Q: The target is the sulfurtransferase TusA from Rhodobacterales.

Target sequence: MDSVETIDATGLLCPLPVLKLRKRLKSLAPGDCIEMLADDPAAIVDVPHFCTEAGHELLAATEKSGVQVYIVRKAVADIPTP

Starting nanobody, numbered sequentially along the chain: QVQLQESGGGLVQAGGSLRLSCAASGRTDSIRRMGWFRQAPGKEREFVAAIYLEFGYPNYADSVKGRFTISRDNAKNTVYLQMNSLKPEDTAVYYCAAKSYDSIYNEYKYWGQGTQVTVSS

Structure prediction before any mutation:
């Protein structure tokens, strides 16, 4: 199995993609990565905002043929956002 | 659709190096992630390494971290696996695999025929 887990959030609308991402990130170790697929236009704004607020790293975000792909690395340490 | 062709396998002594190549053809613009799996006789196929083509982010199995490096050449639609410090337990058939943008699950849709890597002690 590929070491990067994929969350399928296609077909889900705000706030569900970010909630699903947050839930799965809780179970990951610091430094682990996860891929999320989405197609809600709001996720383009919501995912980067969530990563900033939670201190996770958004390694990549791209869109092709209506499918958005986000690569998120779980924060190495729990550092509160300002 | 997408066709994958591996090359670069062979016989090498322990501690040696090999470089595998996987060339993609067909609708290569639909590919988001390419990588390598391996299968030793009598064992289940296991993940080795993969890379996101759009942004070049690589991931590795723990067993190969620090020894193997995956890279891409998007102009040639090709990924490479540089295998250093090879061990007898790396002996396997190595398969190239690809995920497309239309994959809903964590599933590799396209597979090559495999290339044999044999590491002698």

All structures and binding changes here are computed, and none is confirmed by measurement.

What does K99->W do in the nanobody's CDR3?

A: Predicted affinity falls sharply. K99 forms a salt bridge with target D2, and the variant has no reliable pose. A bulky, neutral indole probably cannot replace that charge pairing.

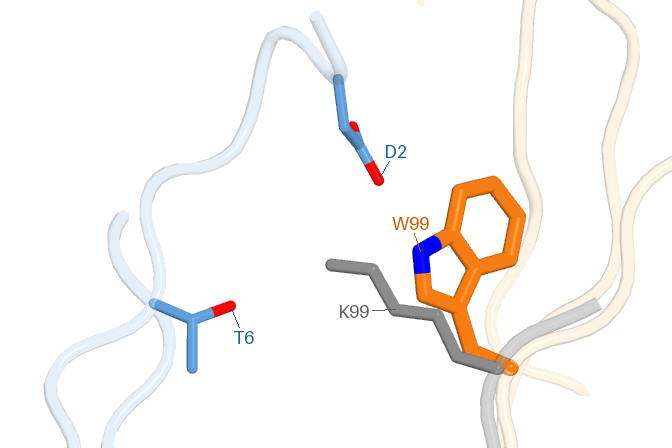
K99->W overlaid on the earlier pose near target D2 and T6, with the old side chain gray, the new one orange and target residues blue. Here and below, any dashes link polar atoms that lie close in one sampled model; the text goes by what most predictions agree on, which may be fewer bonds.

Q: What about Y52->R + Y57->F in CDR2?

A: This variant is far inferior by the score and cannot be placed confidently. In the template, Y52 hydrogen-bonds to target E35 and packs against E35 and I71, while Y57 lies on target C33 and L59 and hydrogen-bonds to R73. Arginine could pair with E35 but may miss the ring's packing, though neither substitution is isolated.

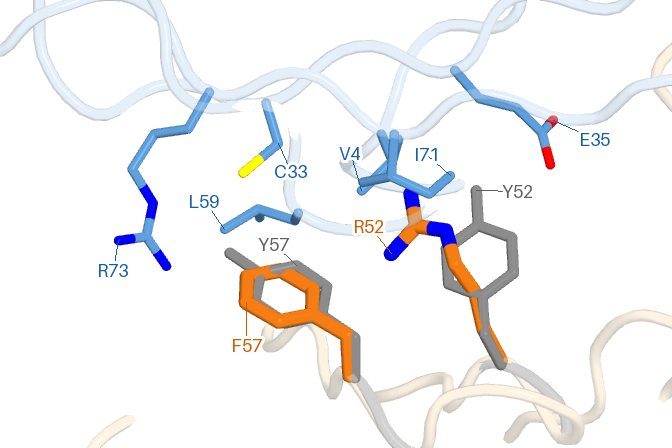
Y52->R + Y57->F overlaid on the earlier pose near target E35, L59, I71 and R73.

Q: And N59->L in CDR2 + N106->T in CDR3?

A: Predicted affinity falls. N59 rests on target V4, and N106 on target T6. With no dependable pose for the variant, the cause stays unclear.

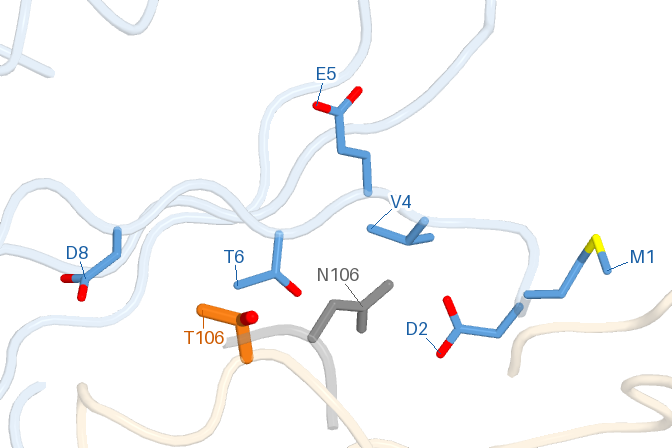
N106->T near target V4, E5, T6 and D8.

Q: How does R33->P in CDR1 + Y57->E fare?

A: It is inferior by the score, and its pose is uncertain. Proline cannot keep R33's salt bridge to target D2, and glutamate puts a charge where a ring covers target C33 and L59. Either could hurt.

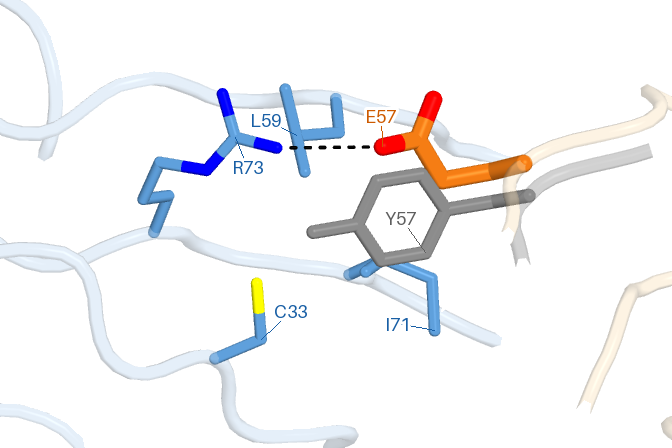
Y57->E near target C33, L59, I71 and R73.

Q: What happens with Y57->F + Y101->F?

A: Predicted affinity holds about level, so the starting design stays the template. F57 loses the hydrogen bond to target R73 but still covers C33 and L59. In CDR3, F101 meets target K64 and V69 just as tyrosine does. Both hydroxyls appear dispensable.

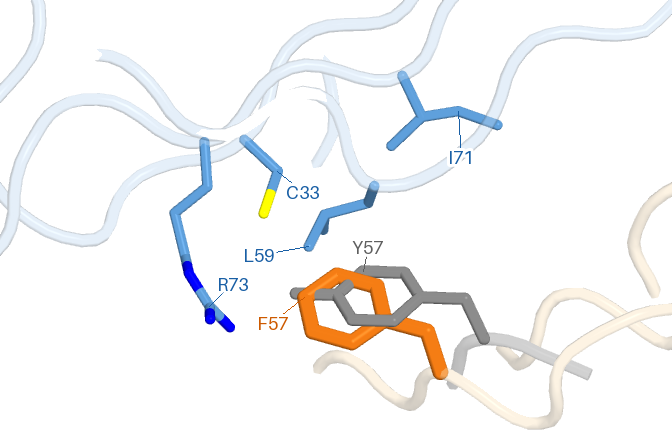
Y57->F beside target C33, L59 and R73.

Q: And Y101->H + Y108->L, both in CDR3?

A: Predicted affinity drops steeply, and no trustworthy pose emerges. Histidine offers a smaller, more polar ring to target K64 and V69. Leucine cannot make Y108's hydrogen bond to target D2, a residue that Y108 also packs against. Their shares of the loss are unknown.

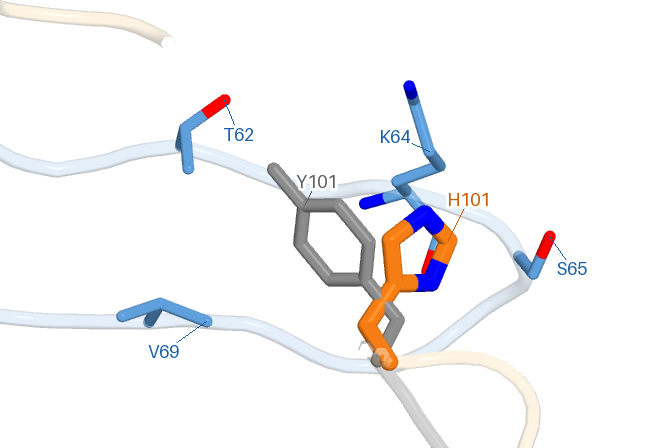
Y101->H overlaid on the earlier pose near target K64 and V69.

Q: What comes of Y52->L + N106->E?

A: The variant is far inferior by the score, with no settled pose. Leucine gives up the hydrogen bond to target E35, and glutamate brings negative charge near target T6, in an already acidic stretch. Both replacements of Y52 accompany large losses, which suggests the tyrosine matters, although each has a partner substitution.

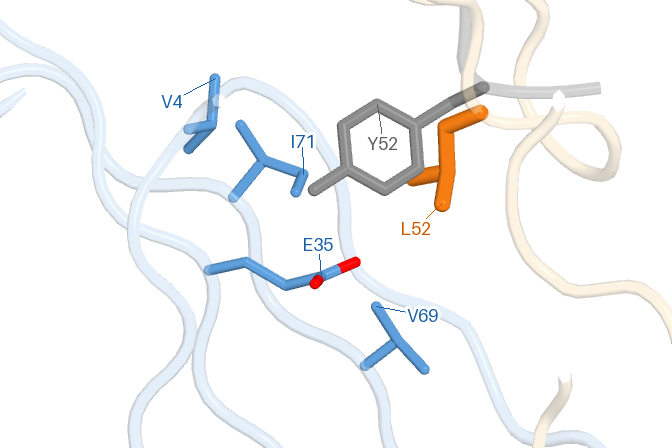
Y52->L near target E35, V69 and I71.

Q: What about S103->N + I104->Y in CDR3?

A: Predicted affinity rises, and this becomes the template. Position 103 only grazes target L37 with either residue. I104 hardly reaches target D8 and L37, whereas Y104 packs against both. The larger ring plausibly supplies the gain, even as N106 loses its packing on target T6.

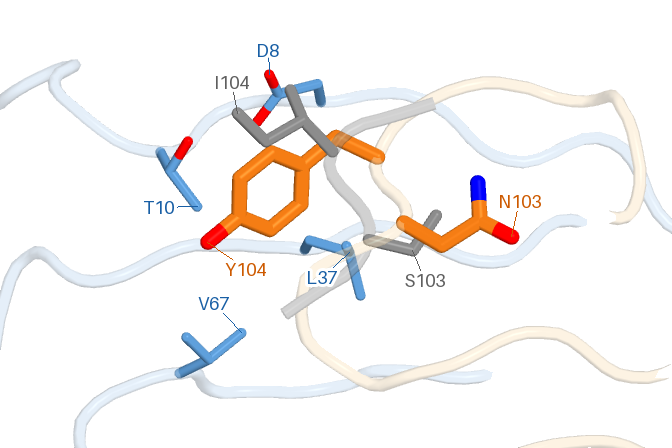
S103->N + I104->Y near target D8, T10, L37 and V67.

Q: How does Y57->F + Y105->G compare?

A: It is superior by the score, and both substitutions carry forward. Y57 touches only target L59 in this template, while F57 covers the hydrophobic patch of C33, L59 and I71. Position 105 merely brushes target T6 either way, but N106 regains its packing there, perhaps because glycine lets CDR3 adjust.

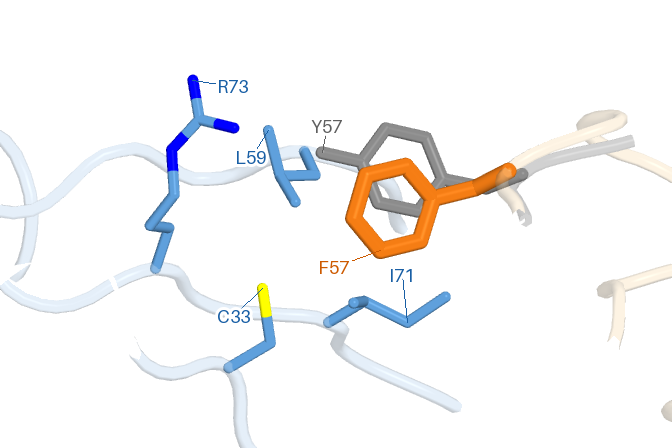
Y57->F near target C33, L59 and I71.

Q: What does Y104->F do?

A: Predicted affinity is essentially unchanged, and tyrosine stays. Both rings lie against target D8, L37 and V67, so the hydroxyl seems to add little.

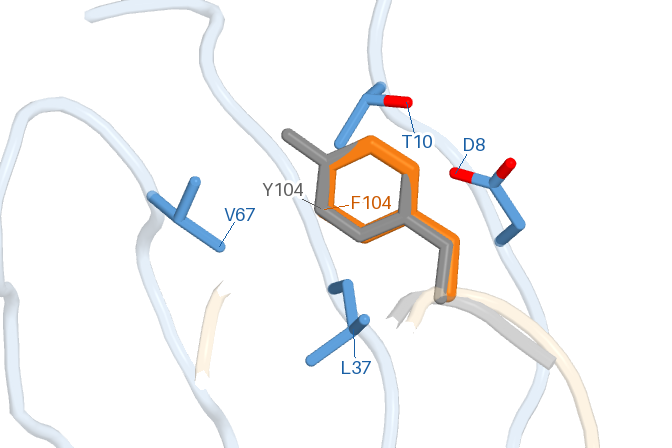
Y104->F near target D8, L37 and V67.

Q: And F55->Y + N59->T in CDR2?

A: The pair is inferior by the score. Y55 keeps target A60 and T62 and hydrogen-bonds to the A61 backbone, but leaves I71. T59 stays on target V4 and adds a hydrogen bond to S3. Elsewhere, binder R32 gains packing on target E35, and binder E54 loses its hydrogen bond to T62. The new contacts apparently do not repay those lost.

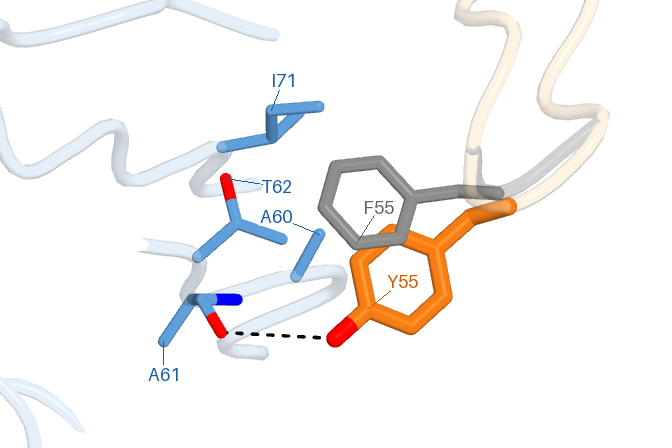
F55->Y near target A60, A61, T62 and I71.

Q: What about Y104->R + N106->W?

A: Predicted affinity falls. R104 hydrogen-bonds to and rests on target T10, abandoning D8, L37 and V67. N106 packs on target M1 and T6 and hydrogen-bonds to the T6 backbone, whereas W106 scarcely meets T6. Both positions lose contacts, so both may contribute.

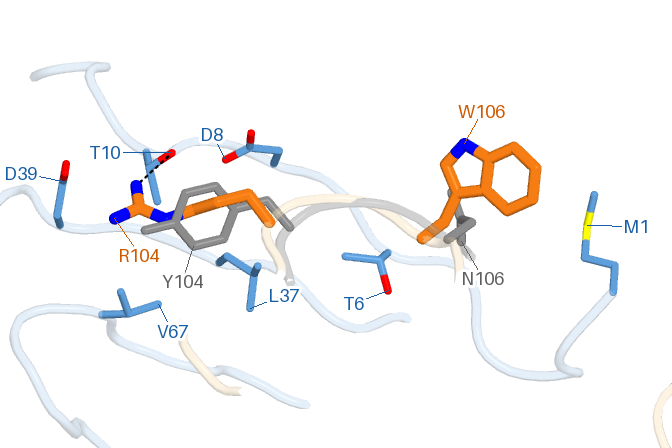
Y104->R + N106->W near target T6, D8, T10, L37 and V67.

Q: How does R33->K + K109->D fare?

A: Predicted affinity rises, making this the new template. K33 keeps the salt bridge to target D2 but no longer packs on V4. Binder N59 gains hydrogen bonds to target D2 and S3, and the binder's Y60 backbone gains one to S3, while K99 loses one to target T6. Position 109, in CDR3, has no lasting target contact either way. The smaller lysine may let the target's N-terminus settle closer, but an indirect effect of D109 is possible.

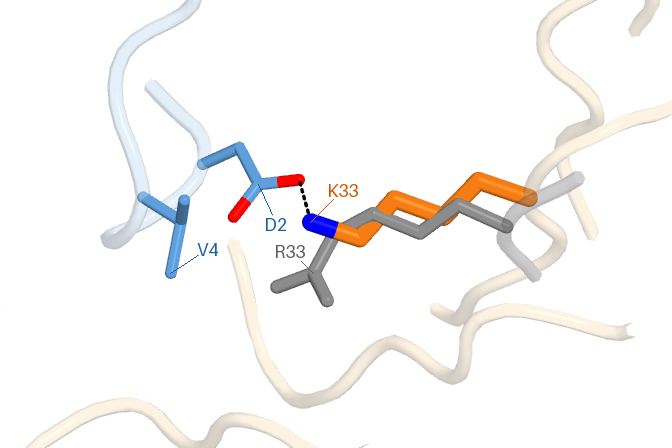
R33->K near target D2 and V4.

Q: And F55->V + Y101->L?

A: The two designs are about even by the score, so the template stands. V55 keeps target A60 but loses T62 and I71, and L101 keeps target K64 but loses V69. The contacts do not explain why so much packing can go at so little cost.

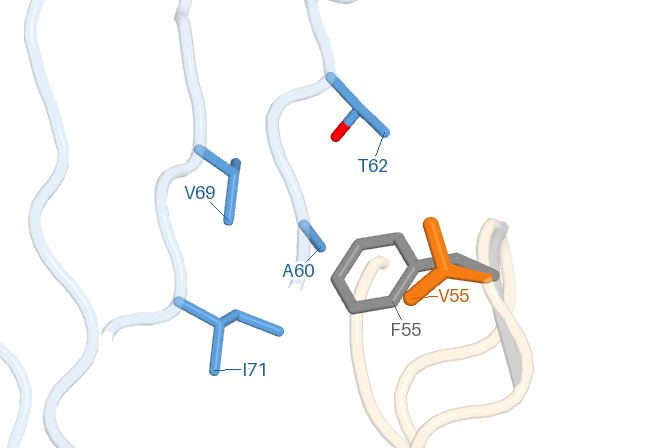
F55->V near target A60, T62 and I71.

Q: What happens with K33->R + Y104->I?

A: Restoring these starting residues is inferior by the score. R33 retains the salt bridge to target D2 and regains V4, but the hydrogen bonds from binder N59 and Y60 to the target's N-terminus vanish. I104 holds target D8 and L37 without reaching T10 or V67. This fits the earlier explanations, though it does not separate them.

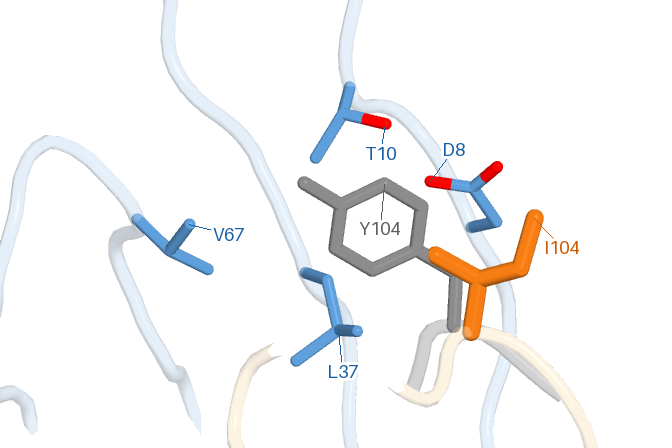
Y104->I near target D8, T10, L37 and V67.

Q: What does G105->Y do alone?

A: Predicted affinity falls, so glycine earns its place in this template. Both residues only skim target T6, so direct contact does not explain the difference. Glycine's backbone freedom may suit the loop.

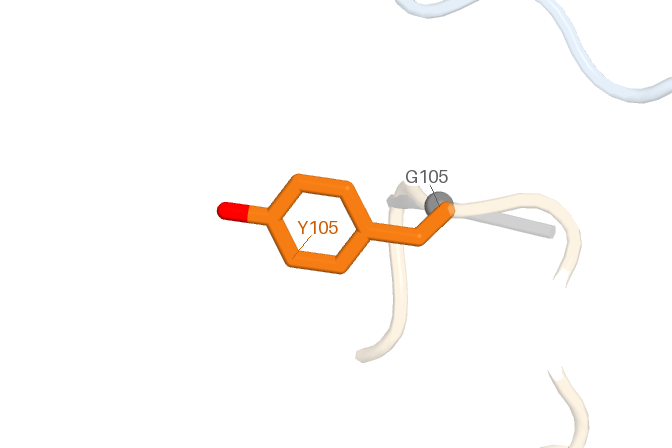
G105->Y, with no target residue close enough to draw.

Q: And P58->T in CDR2?

A: The variant is superior by the score and is kept. Neither residue makes steady contact with the target. Removing proline's constraint might help neighbouring F57 and N59 settle, but the contacts do not show this.

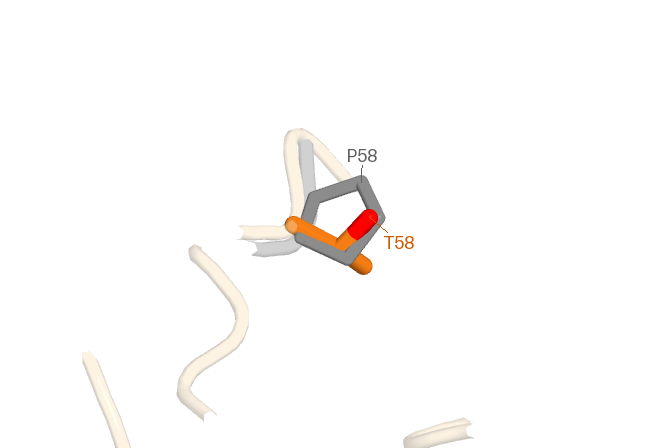
P58->T, with no target residue close enough to draw.

Q: Which design is best overall?

A: That latest template, which has a confidently modelled interface and is far superior to the start by the score. It carries R33->K + Y57->F + P58->T + S103->N + I104->Y + Y105->G + K109->D.

Final sequence: QVQLQESGGGLVQAGGSLRLSCAASGRTDSIRKMGWFRQAPGKEREFVAAIYLEFGFTNYADSVKGRFTISRDNAKNTVYLQMNSLKPEDTAVYYCAAKSYDNYGNEYDYWGQGTQVTVSS

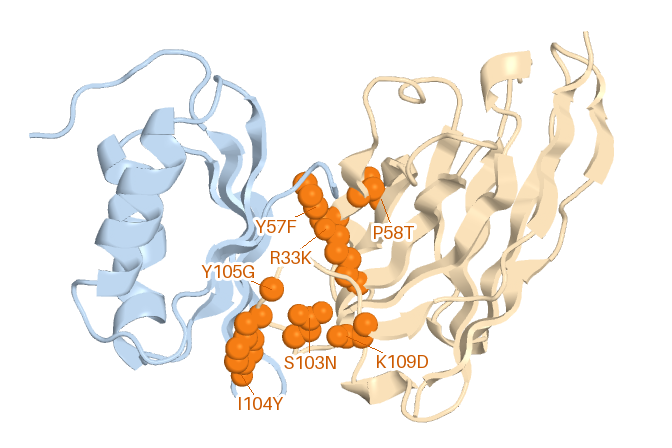
The final complex, with the target pale blue, the binder pale orange and side chains that differ from the start as orange spheres.

Q: What does this target want from a binder?

A: The predictions favor positive and polar groups around the target's N-terminus. Binder K33 pairs with D2, Y108 and N59 hydrogen-bond to it, N59 and the Y60 backbone hold S3, and N106 holds the T6 backbone. Framework F47 packs alongside. Target E35 takes a salt bridge from binder R32 and a hydrogen bond from Y52, while target K64 meets binder E54 and the D29 backbone.

On the target's strands, the predictions favor rings: phenylalanine at binder position 57 over C33, L59 and I71, and tyrosine or phenylalanine at 104 over D8 and L37. Positions 55 and 101 tolerate smaller hydrophobic side chains. With little or no direct contact, glycine at 105 and threonine at 58 are preferred.

Avoid tryptophan at 99 and tyrosine at 105. On the weaker evidence of paired substitutions, also avoid replacing Y52, N106 or Y108, removing the positive charge at 33, or putting charged side chains at 57 or 104.